Target, a peptidase propeptide and YPEB domain-containing protein from Pseudobutyrivibrio: MKNNFASTFTSFNSLFANMVNRITEEKALRIVLSNLGYSEEEIQYSSVRGTTGEKVYDVKVIADGEAYYYTIDMTTGKCSLKNIVFA
Starting binder, a nanobody (VHH): QVQLVESGGGSVQAGGSLRLSCAASGTTLSDYAMGWFRQAPGKEREGVAALFPATGSAYYADSVKGRFTVSLDNAKNTVYLQMNSLKPEDTALYYCAARYTTGGGGFSPGSMTYWGQGTQVTVSA

Predicted complex (target, then binder):
């Protein structure tokens, strides 16, 4: 029985390759801090979220009382500022 | 020697509209990130809106989202803040501010390099 085997195998390999080749959460945070122009010592809070199968990390940084919300592409590191919550 | 001059403030009744202007000299605003801030009596200065002219991206405080719009007129080197559906809580001294975009940095009052002198907005009930 082979009707969907190759498709399933290809989908599994693609998911595995994405997991292996994605940037780390630490690197995602460093990209955000570089974009904002803060050192790690200057921020009040940070978090990075992303799960297997997602394409972006969601990154939050609080600095100078303001919250910054980014997405970072897990493969390319493309940095997108999505929202600022002003103090 | 960048200079920012705000204008367009005034008094209006609740529900009204005003448009603030921030005219820049000494540079081209497309090289800067712009912010509008406000300070009510007895309160700390707070961010209202941020504009990145190079990308056209704009960000707003939750309290003004949907009511205020920031925009740029490149020919006049002027940033505008259109304020609709004004509320008494919007009463404040409004400032525009700028920082250079290639150096990074946040959008807090402490991260801004240049400030205007402010224009008063008063909204009566």
């Amino acid at each position: 029985m082979k009707n969907n085997f190759a498709s399933t195998f290809t989908s599994f390999n693609s998911l595995f390759a994405n997991m292996v080749n994605r940037i780390t959460e630490e690197k995602a945070l460093r990209i955000v801090l570089s974009n904002l122009g803060y050192s790690e010592e200057e921020i009040q809070y940070s978090s990075v979220r992303g799960t297997t199968g997602e394409k972006v990390y969601d990154v939050k940084v609080i600095a100078d009382g303001e919250a910054y919300y980014y997405t970072i592409d897990m493969t390319t590191g493309k940095c997108s500022l999505k929202n600022i919550v002003f103090a | 020697q960048v200079q920012l001059v705000e204008s367009g403030g005034g008094s209006v009744q609740a529900g009204g509209s005003l448009r603030l202007s921030c005219a820049a000299s000494g540079t081209t605003l497309s090289d800067y990130a712009m912010g509008w801030f406000r300070q009510a009596p007895g309160k700390e200065r707070e961010g209202v809106a941020a504009l990145f002219p190079a990308t056209g991206s704009a960000y707003y405080a939750d309290s003004v989202k949907g009511r205020f719009t920031v925009s740029l007129d490149n020919a006049k080197n002027t940033v505008y803040l259109q304020m609709n559906s004004l509320k008494p809580e919007d009463t404040a001294l409004y400032y525009c501010a700028a920082r250079y975009t290639t150096g990074g940095g946040g959008f807090s009052p402490g991260s801004m390099t240049y400030w205007g002198q402010g224009t008063q907005v008063t909204v009566s009930a």

Residues are numbered sequentially along each chain, not by an antibody scheme. The target's site combines helix residues Ser34, Asn35, Leu36 and Glu42, strand residues Glu66, Tyr68, Tyr70 and Leu81 to Ile84, and loop residues Gly37, Tyr38, Asp64 and Phe86. It is therefore partly greasy and partly acidic. In the starting model, the binder meets it mainly through CDR2 (Phe52, Tyr59) and CDR3 (Gly105, Phe107, Ser108), with Ala61 of the framework touching Phe86. All structures and binding effects here are computed, not measured, and may be mistaken. Each design is compared with the baseline, the best design so far.

Problem: Identify the impact of Gly106Trp/Phe107Arg, both in CDR3, on the binding strength of this binder.

Solution: Predicted binding strength decreases sharply, so the baseline stays. In the baseline, binder Phe107 lies against target Ile84 and Phe86, and its backbone hydrogen-bonds to Tyr68. Gly106 only grazes Leu36, Tyr38 and Tyr68. The model finds no reliable placement for Trp106 or Arg107. A likely factor is that Arg107 puts charge where a greasy ring sat, though Trp106 may matter as much.

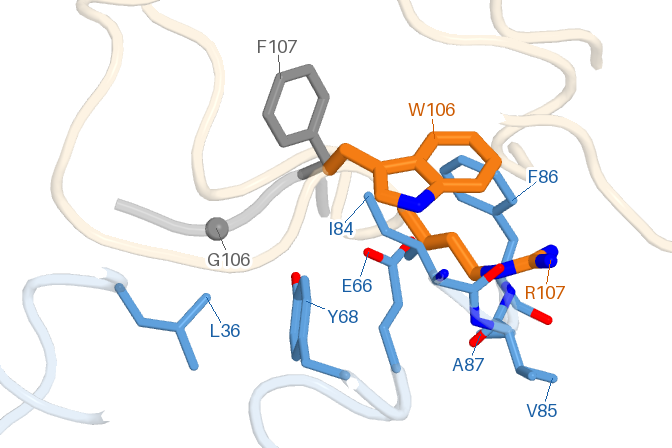
Gly106Trp/Phe107Arg laid onto the earlier pose, with the old side chains gray, the new ones orange and target residues including Leu36, Tyr68, Ile84 and Phe86 blue. Only one of the repeated predictions is pictured each time, with dashes for its possible hydrogen bonds; the text goes by what most predictions agree on, which may be fewer bonds.

Problem: Estimate whether Thr55Tyr/Phe107Tyr, one replacement in CDR2 and one in CDR3, improves, impairs or maintains binding.

Solution: It likely impairs binding, and the baseline is kept. Thr55 has no steady contact with the target, while Phe107 covers Ile84 and Phe86. Neither new tyrosine is placed with confidence. Tyr107 keeps an aromatic ring but adds a polar hydroxyl, which may suit these greasy neighbors less well. The share due to Tyr55 is unknown.

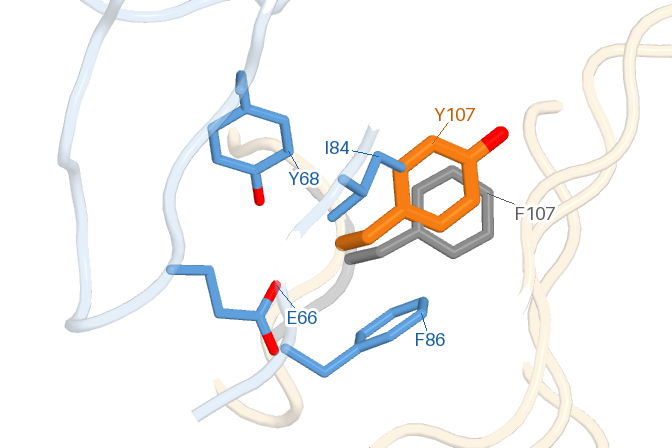
Phe107Tyr beside target residues Glu66, Tyr68, Ile84 and Phe86.

Problem: Does Gly104Tyr/Phe107Lys, both in CDR3, disrupt the binder's association with the target?

Solution: Yes, association is predicted to be severely disrupted, and the baseline does not change. Gly104 sits lightly near target Asn35, Leu36 and Gly37, and Phe107 fills the greasy spot by Ile84 and Phe86. Both new side chains lack a dependable pose. Lysine's charge probably fits poorly beside Ile84 and Phe86, but bulky Tyr104 arrives with it, so the blame cannot be divided.

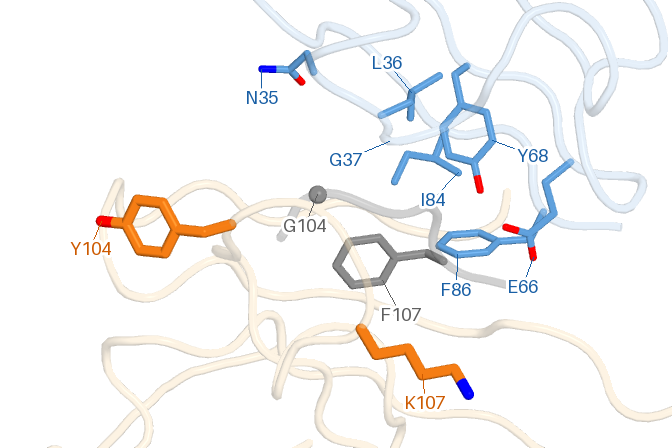
Gly104Tyr/Phe107Lys laid onto the earlier pose, near target residues Asn35, Leu36, Tyr68, Ile84 and Phe86.

Problem: Identify the impact of Gly105Ser/Ser108Thr, both in CDR3, on the binding strength of this binder.

Solution: Predicted binding strength decreases, and the baseline holds. Binder Gly105 shares a backbone-to-backbone hydrogen bond with target Leu36, and Ser108 hydrogen-bonds to Asp64. Neither replacement settles into a trustworthy position. Both are small, polar and somewhat larger than what they replace, so lost room is a possible cause, but the contacts do not settle it.

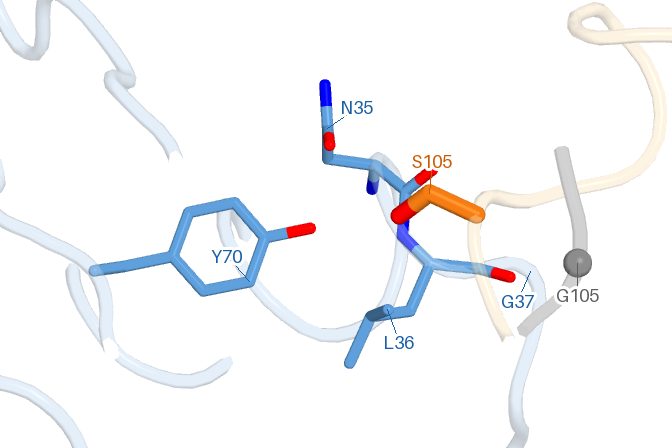
Gly105Ser laid onto the earlier pose, near target residues Asn35, Leu36, Gly37 and Tyr70.

Problem: Estimate whether Gly104Lys/Gly106Val, both in CDR3, improves, impairs or maintains binding.

Solution: It likely impairs binding by a wide margin, leaving the baseline in place. The two glycines touch the target only lightly, Gly104 near Asn35 to Gly37 and Gly106 near Leu36, Tyr38 and Tyr68. The model cannot place either new residue confidently. Glycine has no side chain, so crowding is a reasonable inference, without showing which position suffers more.

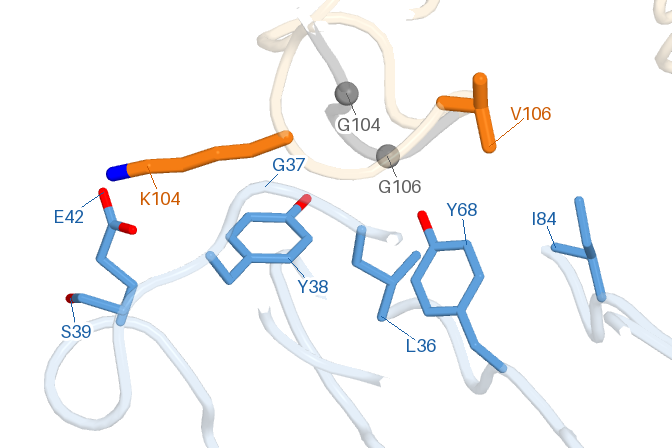
Gly104Lys/Gly106Val laid onto the earlier pose, near target residues Leu36, Tyr38, Glu42 and Tyr68.

Problem: Does Phe107Tyr/Met112Lys, both in CDR3, disrupt the binder's association with the target?

Solution: Yes, association is predicted to be strongly disrupted, so the baseline remains. Phe107 is the residue against Ile84 and Phe86; Met112 has no steady target contact. Both replacements end without a reliable pose. Tyr107 again brings a hydroxyl to a greasy spot, but the contacts give no account of what Lys112 does.

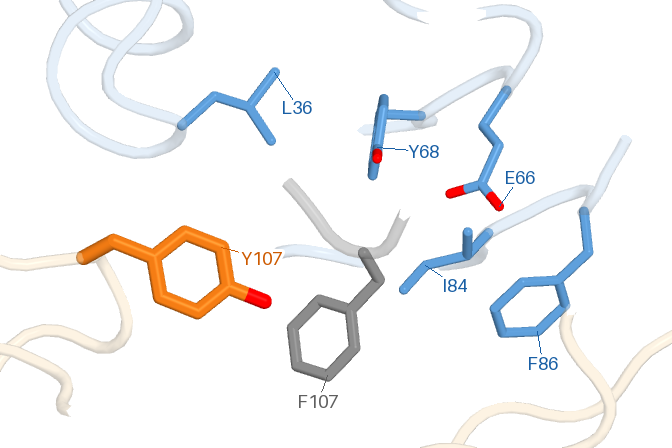
Phe107Tyr laid onto the earlier pose, near target residues Leu36, Tyr68, Ile84 and Phe86.

Problem: Identify the impact of Phe52Trp/Gly106Glu, in CDR2 and CDR3, on the binding strength of this binder.

Solution: Predicted binding strength falls steeply, and the baseline stands. Phe52 rests on target Leu81, while Gly106 only skims Leu36, Tyr38 and Tyr68. Neither Trp52 nor Glu106 is positioned with confidence. Glu106 adds bulk and negative charge where there was no side chain, a plausible problem on a partly acidic surface, but Trp52 could contribute too.

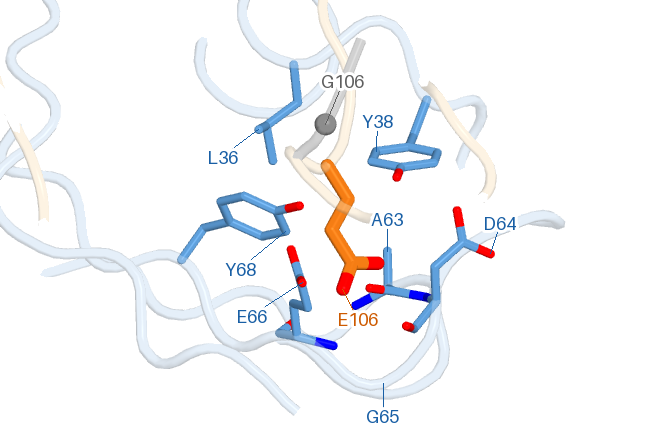
Gly106Glu laid onto the earlier pose, near target residues Leu36, Tyr38, Asp64, Glu66 and Tyr68.

Problem: Estimate whether Phe107Tyr/Ser108Thr, neighbors in CDR3, improves, impairs or maintains binding.

Solution: It likely impairs binding greatly, and the baseline is retained. Phe107 supplies the contact with Ile84 and Phe86, and Ser108 the hydrogen bond to Asp64. No dependable pose emerges for either new residue. Each replacement keeps much of the original character and adds only a small group, which may hint at little spare room here; their separate effects stay unknown.

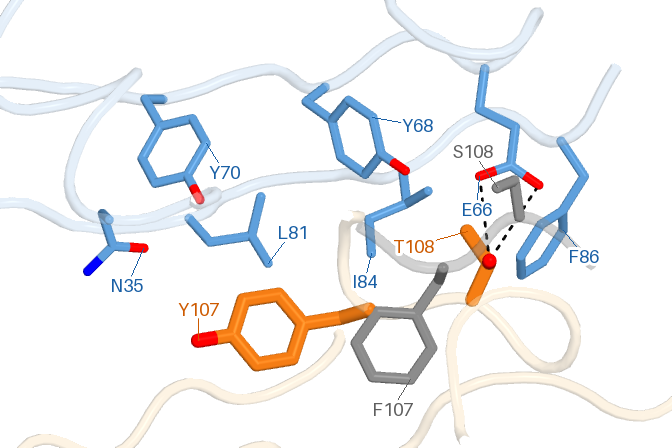
Phe107Tyr/Ser108Thr near target residues Glu66, Tyr68, Leu81, Ile84 and Phe86.

Problem: Does Gly105Lys/Ser108Ala, both in CDR3, disrupt the binder's association with the target?

Solution: No, association is predicted to be promoted, and this design becomes the baseline, carrying Lys105 and Ala108. Lys105 now lies along target Gly37, Tyr38 and Glu42 and forms a salt bridge with Glu42, a natural match of opposite charges. Ala108 gives up serine's link to Asp64, but its backbone hydrogen-bonds to Glu66. Gly106 gains a backbone-to-backbone bond with Leu36, and Ala50 of CDR2 touches Phe86, while Phe52 loses Leu81. The gain belongs to the pair.

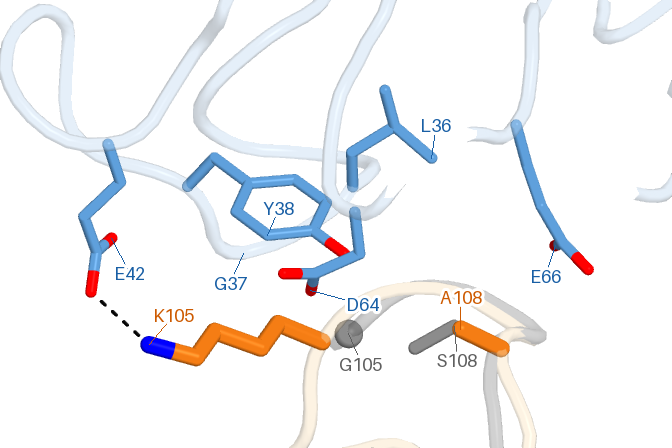
Gly105Lys/Ser108Ala near target residues Leu36, Gly37, Tyr38, Glu42, Asp64 and Glu66.

Problem: Identify the impact of Lys105Gly/Ala108Asn, both in CDR3, on the binding strength of this binder.

Solution: Predicted binding strength decreases heavily, and the baseline keeps Lys105 and Ala108. Lys105 has its salt bridge with target Glu42 to lose, and Ala108 its backbone hydrogen bond to Glu66. The new residues have no reliable pose. Glycine cannot replace lysine's positive charge, which probably hurts, though Asn108 is also larger and more polar than alanine.

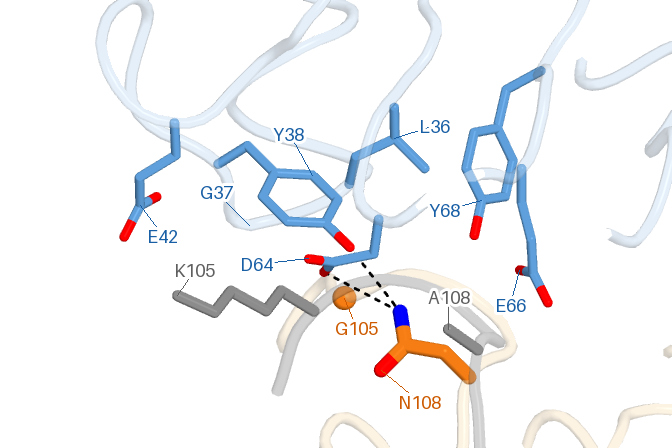
Lys105Gly/Ala108Asn near target residues Tyr38, Glu42, Asp64, Glu66 and Tyr68.

Problem: Estimate whether Lys105Gly/Phe107Gly, both in CDR3, improves, impairs or maintains binding.

Solution: It likely impairs binding severely, so the baseline is unchanged. Lys105 pairs with target Glu42, and Phe107 covers Ile84 while its backbone bonds to Tyr68. Neither glycine is confidently placed. Two side chains that touch the target are removed together, one charged and one greasy, and their loss is the likeliest reason.

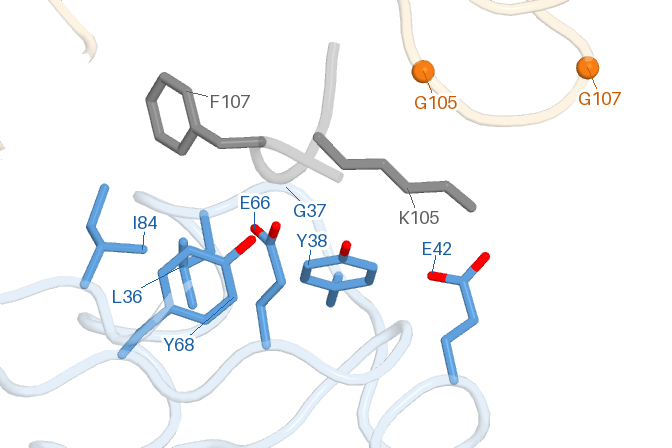
Lys105Gly/Phe107Gly laid onto the earlier pose, near target residues Tyr38, Glu42, Tyr68 and Ile84.

Problem: Does Phe107Val/Gly110Arg, both in CDR3, disrupt the binder's association with the target?

Solution: No, association is predicted to be promoted, and Val107 and Arg110 join the baseline. Val107 keeps the backbone hydrogen bond to target Tyr68 and rests on that residue instead of Ile84. Gly110 had no steady contact; Arg110 lies against Asp64 and forms a salt bridge with it, as opposite charges would favor. Tyr59 of CDR2 also reaches Phe86. How much each replacement adds is not known.

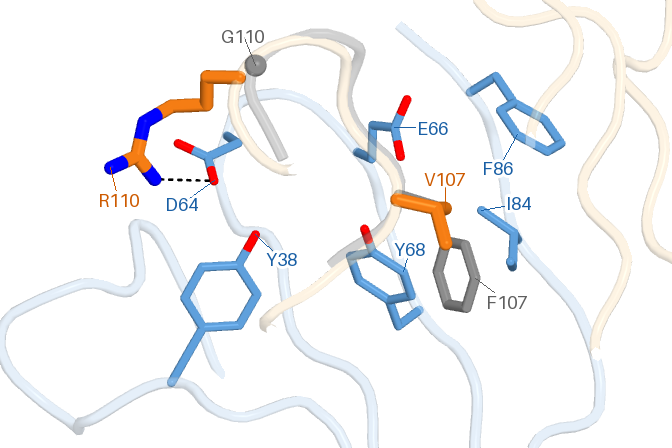
Phe107Val/Gly110Arg near target residues Asp64, Glu66, Tyr68, Ile84 and Phe86.

Problem: Identify the impact of Ala50Asn/Tyr59Trp, both in CDR2, on the binding strength of this binder.

Solution: Predicted binding strength drops markedly, and the baseline survives intact. Ala50 touches target Phe86. Tyr59 spans Leu81 to Ile84 and Phe86, and its side chain hydrogen-bonds to the backbone of Leu81. Both replacements are left without a trustworthy pose. Tryptophan lacks tyrosine's hydroxyl and is larger, a likely handicap, but polar Asn50 beside Phe86 may also cost something.

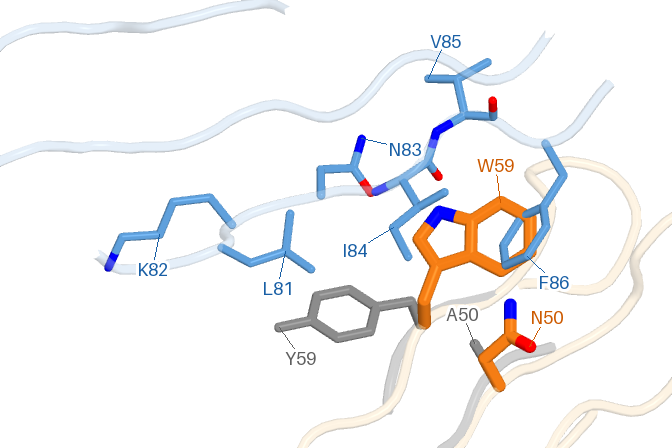
Ala50Asn/Tyr59Trp laid onto the earlier pose, near target residues Leu81, Lys82, Asn83, Ile84 and Phe86.

Problem: Estimate whether Val107Ile/Ala108Thr, neighbors in CDR3, improves, impairs or maintains binding.

Solution: It likely impairs binding by a large amount, and the baseline keeps Val107 and Ala108. Val107 rests on target Tyr68, with its backbone bonded there, and Ala108 sits against Asp64 and Glu66. The model has no confident position for Ile107 or Thr108. Both are slightly larger than the originals, so tight space is a fair guess, though not one that separates them.

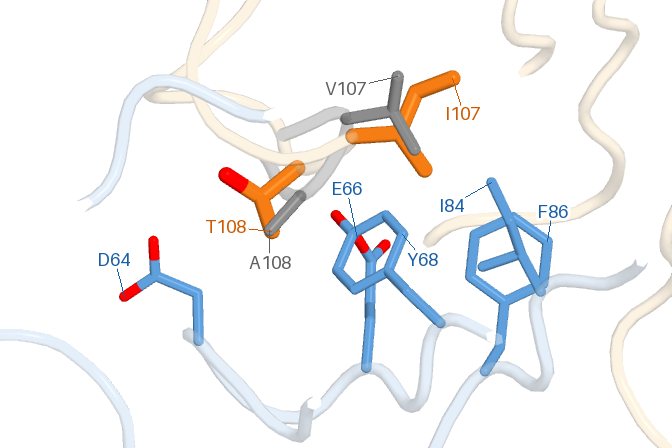
Val107Ile/Ala108Thr near target residues Asp64, Glu66, Tyr68, Ile84 and Phe86.

Problem: Does Tyr59Trp/Ser111Arg, in CDR2 and CDR3, disrupt the binder's association with the target?

Solution: Yes, association is predicted to be profoundly disrupted, and the baseline carries on. Tyr59 holds the backbone of target Leu81 and lines the strand beside it; Ser111 just brushes Tyr38 and Asp64. Neither new side chain finds a dependable place. The missing tyrosine hydroxyl is again a likely factor, while the part played by Arg111 is unclear.

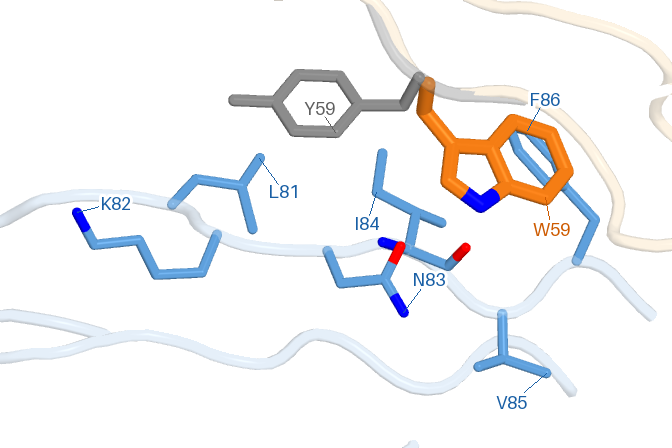
Tyr59Trp laid onto the earlier pose, near target residues Leu81, Lys82, Asn83, Ile84 and Phe86.

Problem: Identify the impact of Thr102Ser/Ser111Met, both in CDR3, on the binding strength of this binder.

Solution: Predicted binding strength increases, and Ser102 and Met111 enter the baseline. Residue 102 has no steady target contact before or after. Met111 lies on target Tyr38, where a greasy side chain plausibly suits the ring better than serine does. Arg110 adds a salt bridge with Glu42, and the backbone of Lys105 bonds to those of Asn35 and Leu36. In exchange, Lys105 leaves Gly37 and Tyr38, and Tyr59 leaves Lys82. The replacements were not separated.

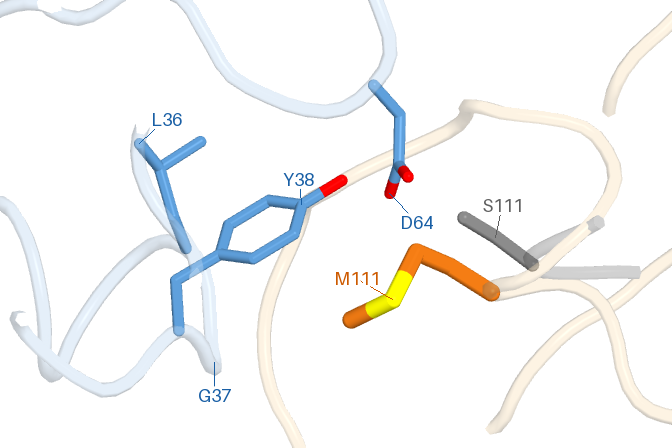
Ser111Met near target residues Leu36, Gly37, Tyr38 and Asp64.

Problem: Estimate whether Thr55Glu/Thr101Tyr, in CDR2 and CDR3, improves, impairs or maintains binding.

Solution: It likely impairs binding substantially, so the baseline is not replaced. Neither position has a steady target contact before or after. Elsewhere, binder Lys65 gains a hydrogen bond to target Asn83 and Lys105 touches Leu81, but Phe52 loses Leu81 and the backbone of Ala108 loses Glu66. Those losses may contribute, yet they do not fully explain so large a drop.

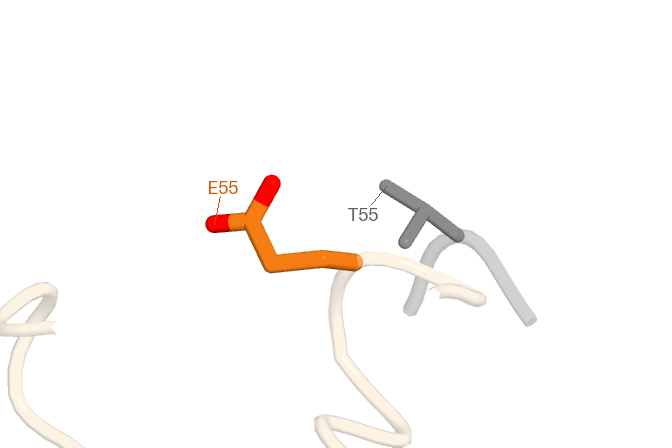
Thr55Glu, with no target residue close enough to be drawn.

The last baseline is the best design overall, predicted to bind far better than the start. It carries Thr102Ser/Gly105Lys/Phe107Val/Ser108Ala/Gly110Arg/Ser111Met: QVQLVESGGGSVQAGGSLRLSCAASGTTLSDYAMGWFRQAPGKEREGVAALFPATGSAYYADSVKGRFTVSLDNAKNTVYLQMNSLKPEDTALYYCAARYTSGGKGVAPRMMTYWGQGTQVTVSA

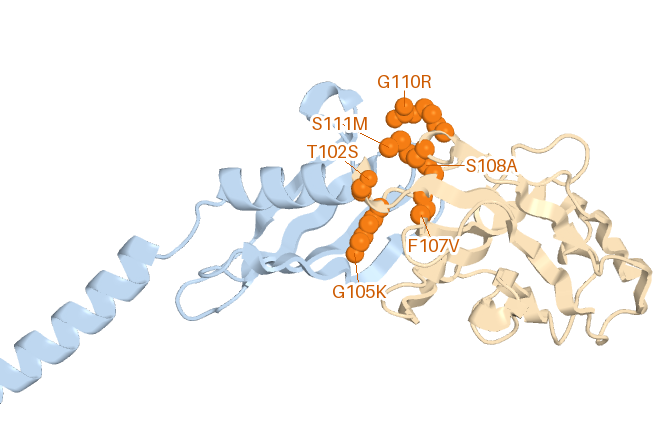
The whole final complex, with the target pale blue, the binder pale orange and the side chains that differ from the start shown as orange spheres.

What does this target want from a binder? The predictions favor a greasy CDR2 face: Phe52 on Leu81, small Ala50 and framework Ala61 by Phe86, and Tyr59 along the strand, where its side chain also holds the backbone of Leu81. Tryptophan at 59 loses twice, each time with a partner.

In CDR3, they favor positive charge facing the acidic residues. Arg110 bridges Asp64 and Glu42 in the final model, while Lys105, which first paired with Glu42, ends up contributing backbone bonds to Asn35 and Leu36. Position 107 favors a modest greasy side chain: valine does best, while arginine, lysine, tyrosine, glycine and isoleucine all appear in losing designs. Position 108 favors small alanine over threonine or asparagine, and position 111 favors methionine on Tyr38.

The predictions advise against filling Gly104 or Gly106, and against assuming that positions without contacts, such as 55, are free to change. Nearly every lesson comes from paired replacements, so each is a lead to test singly, not a settled rule.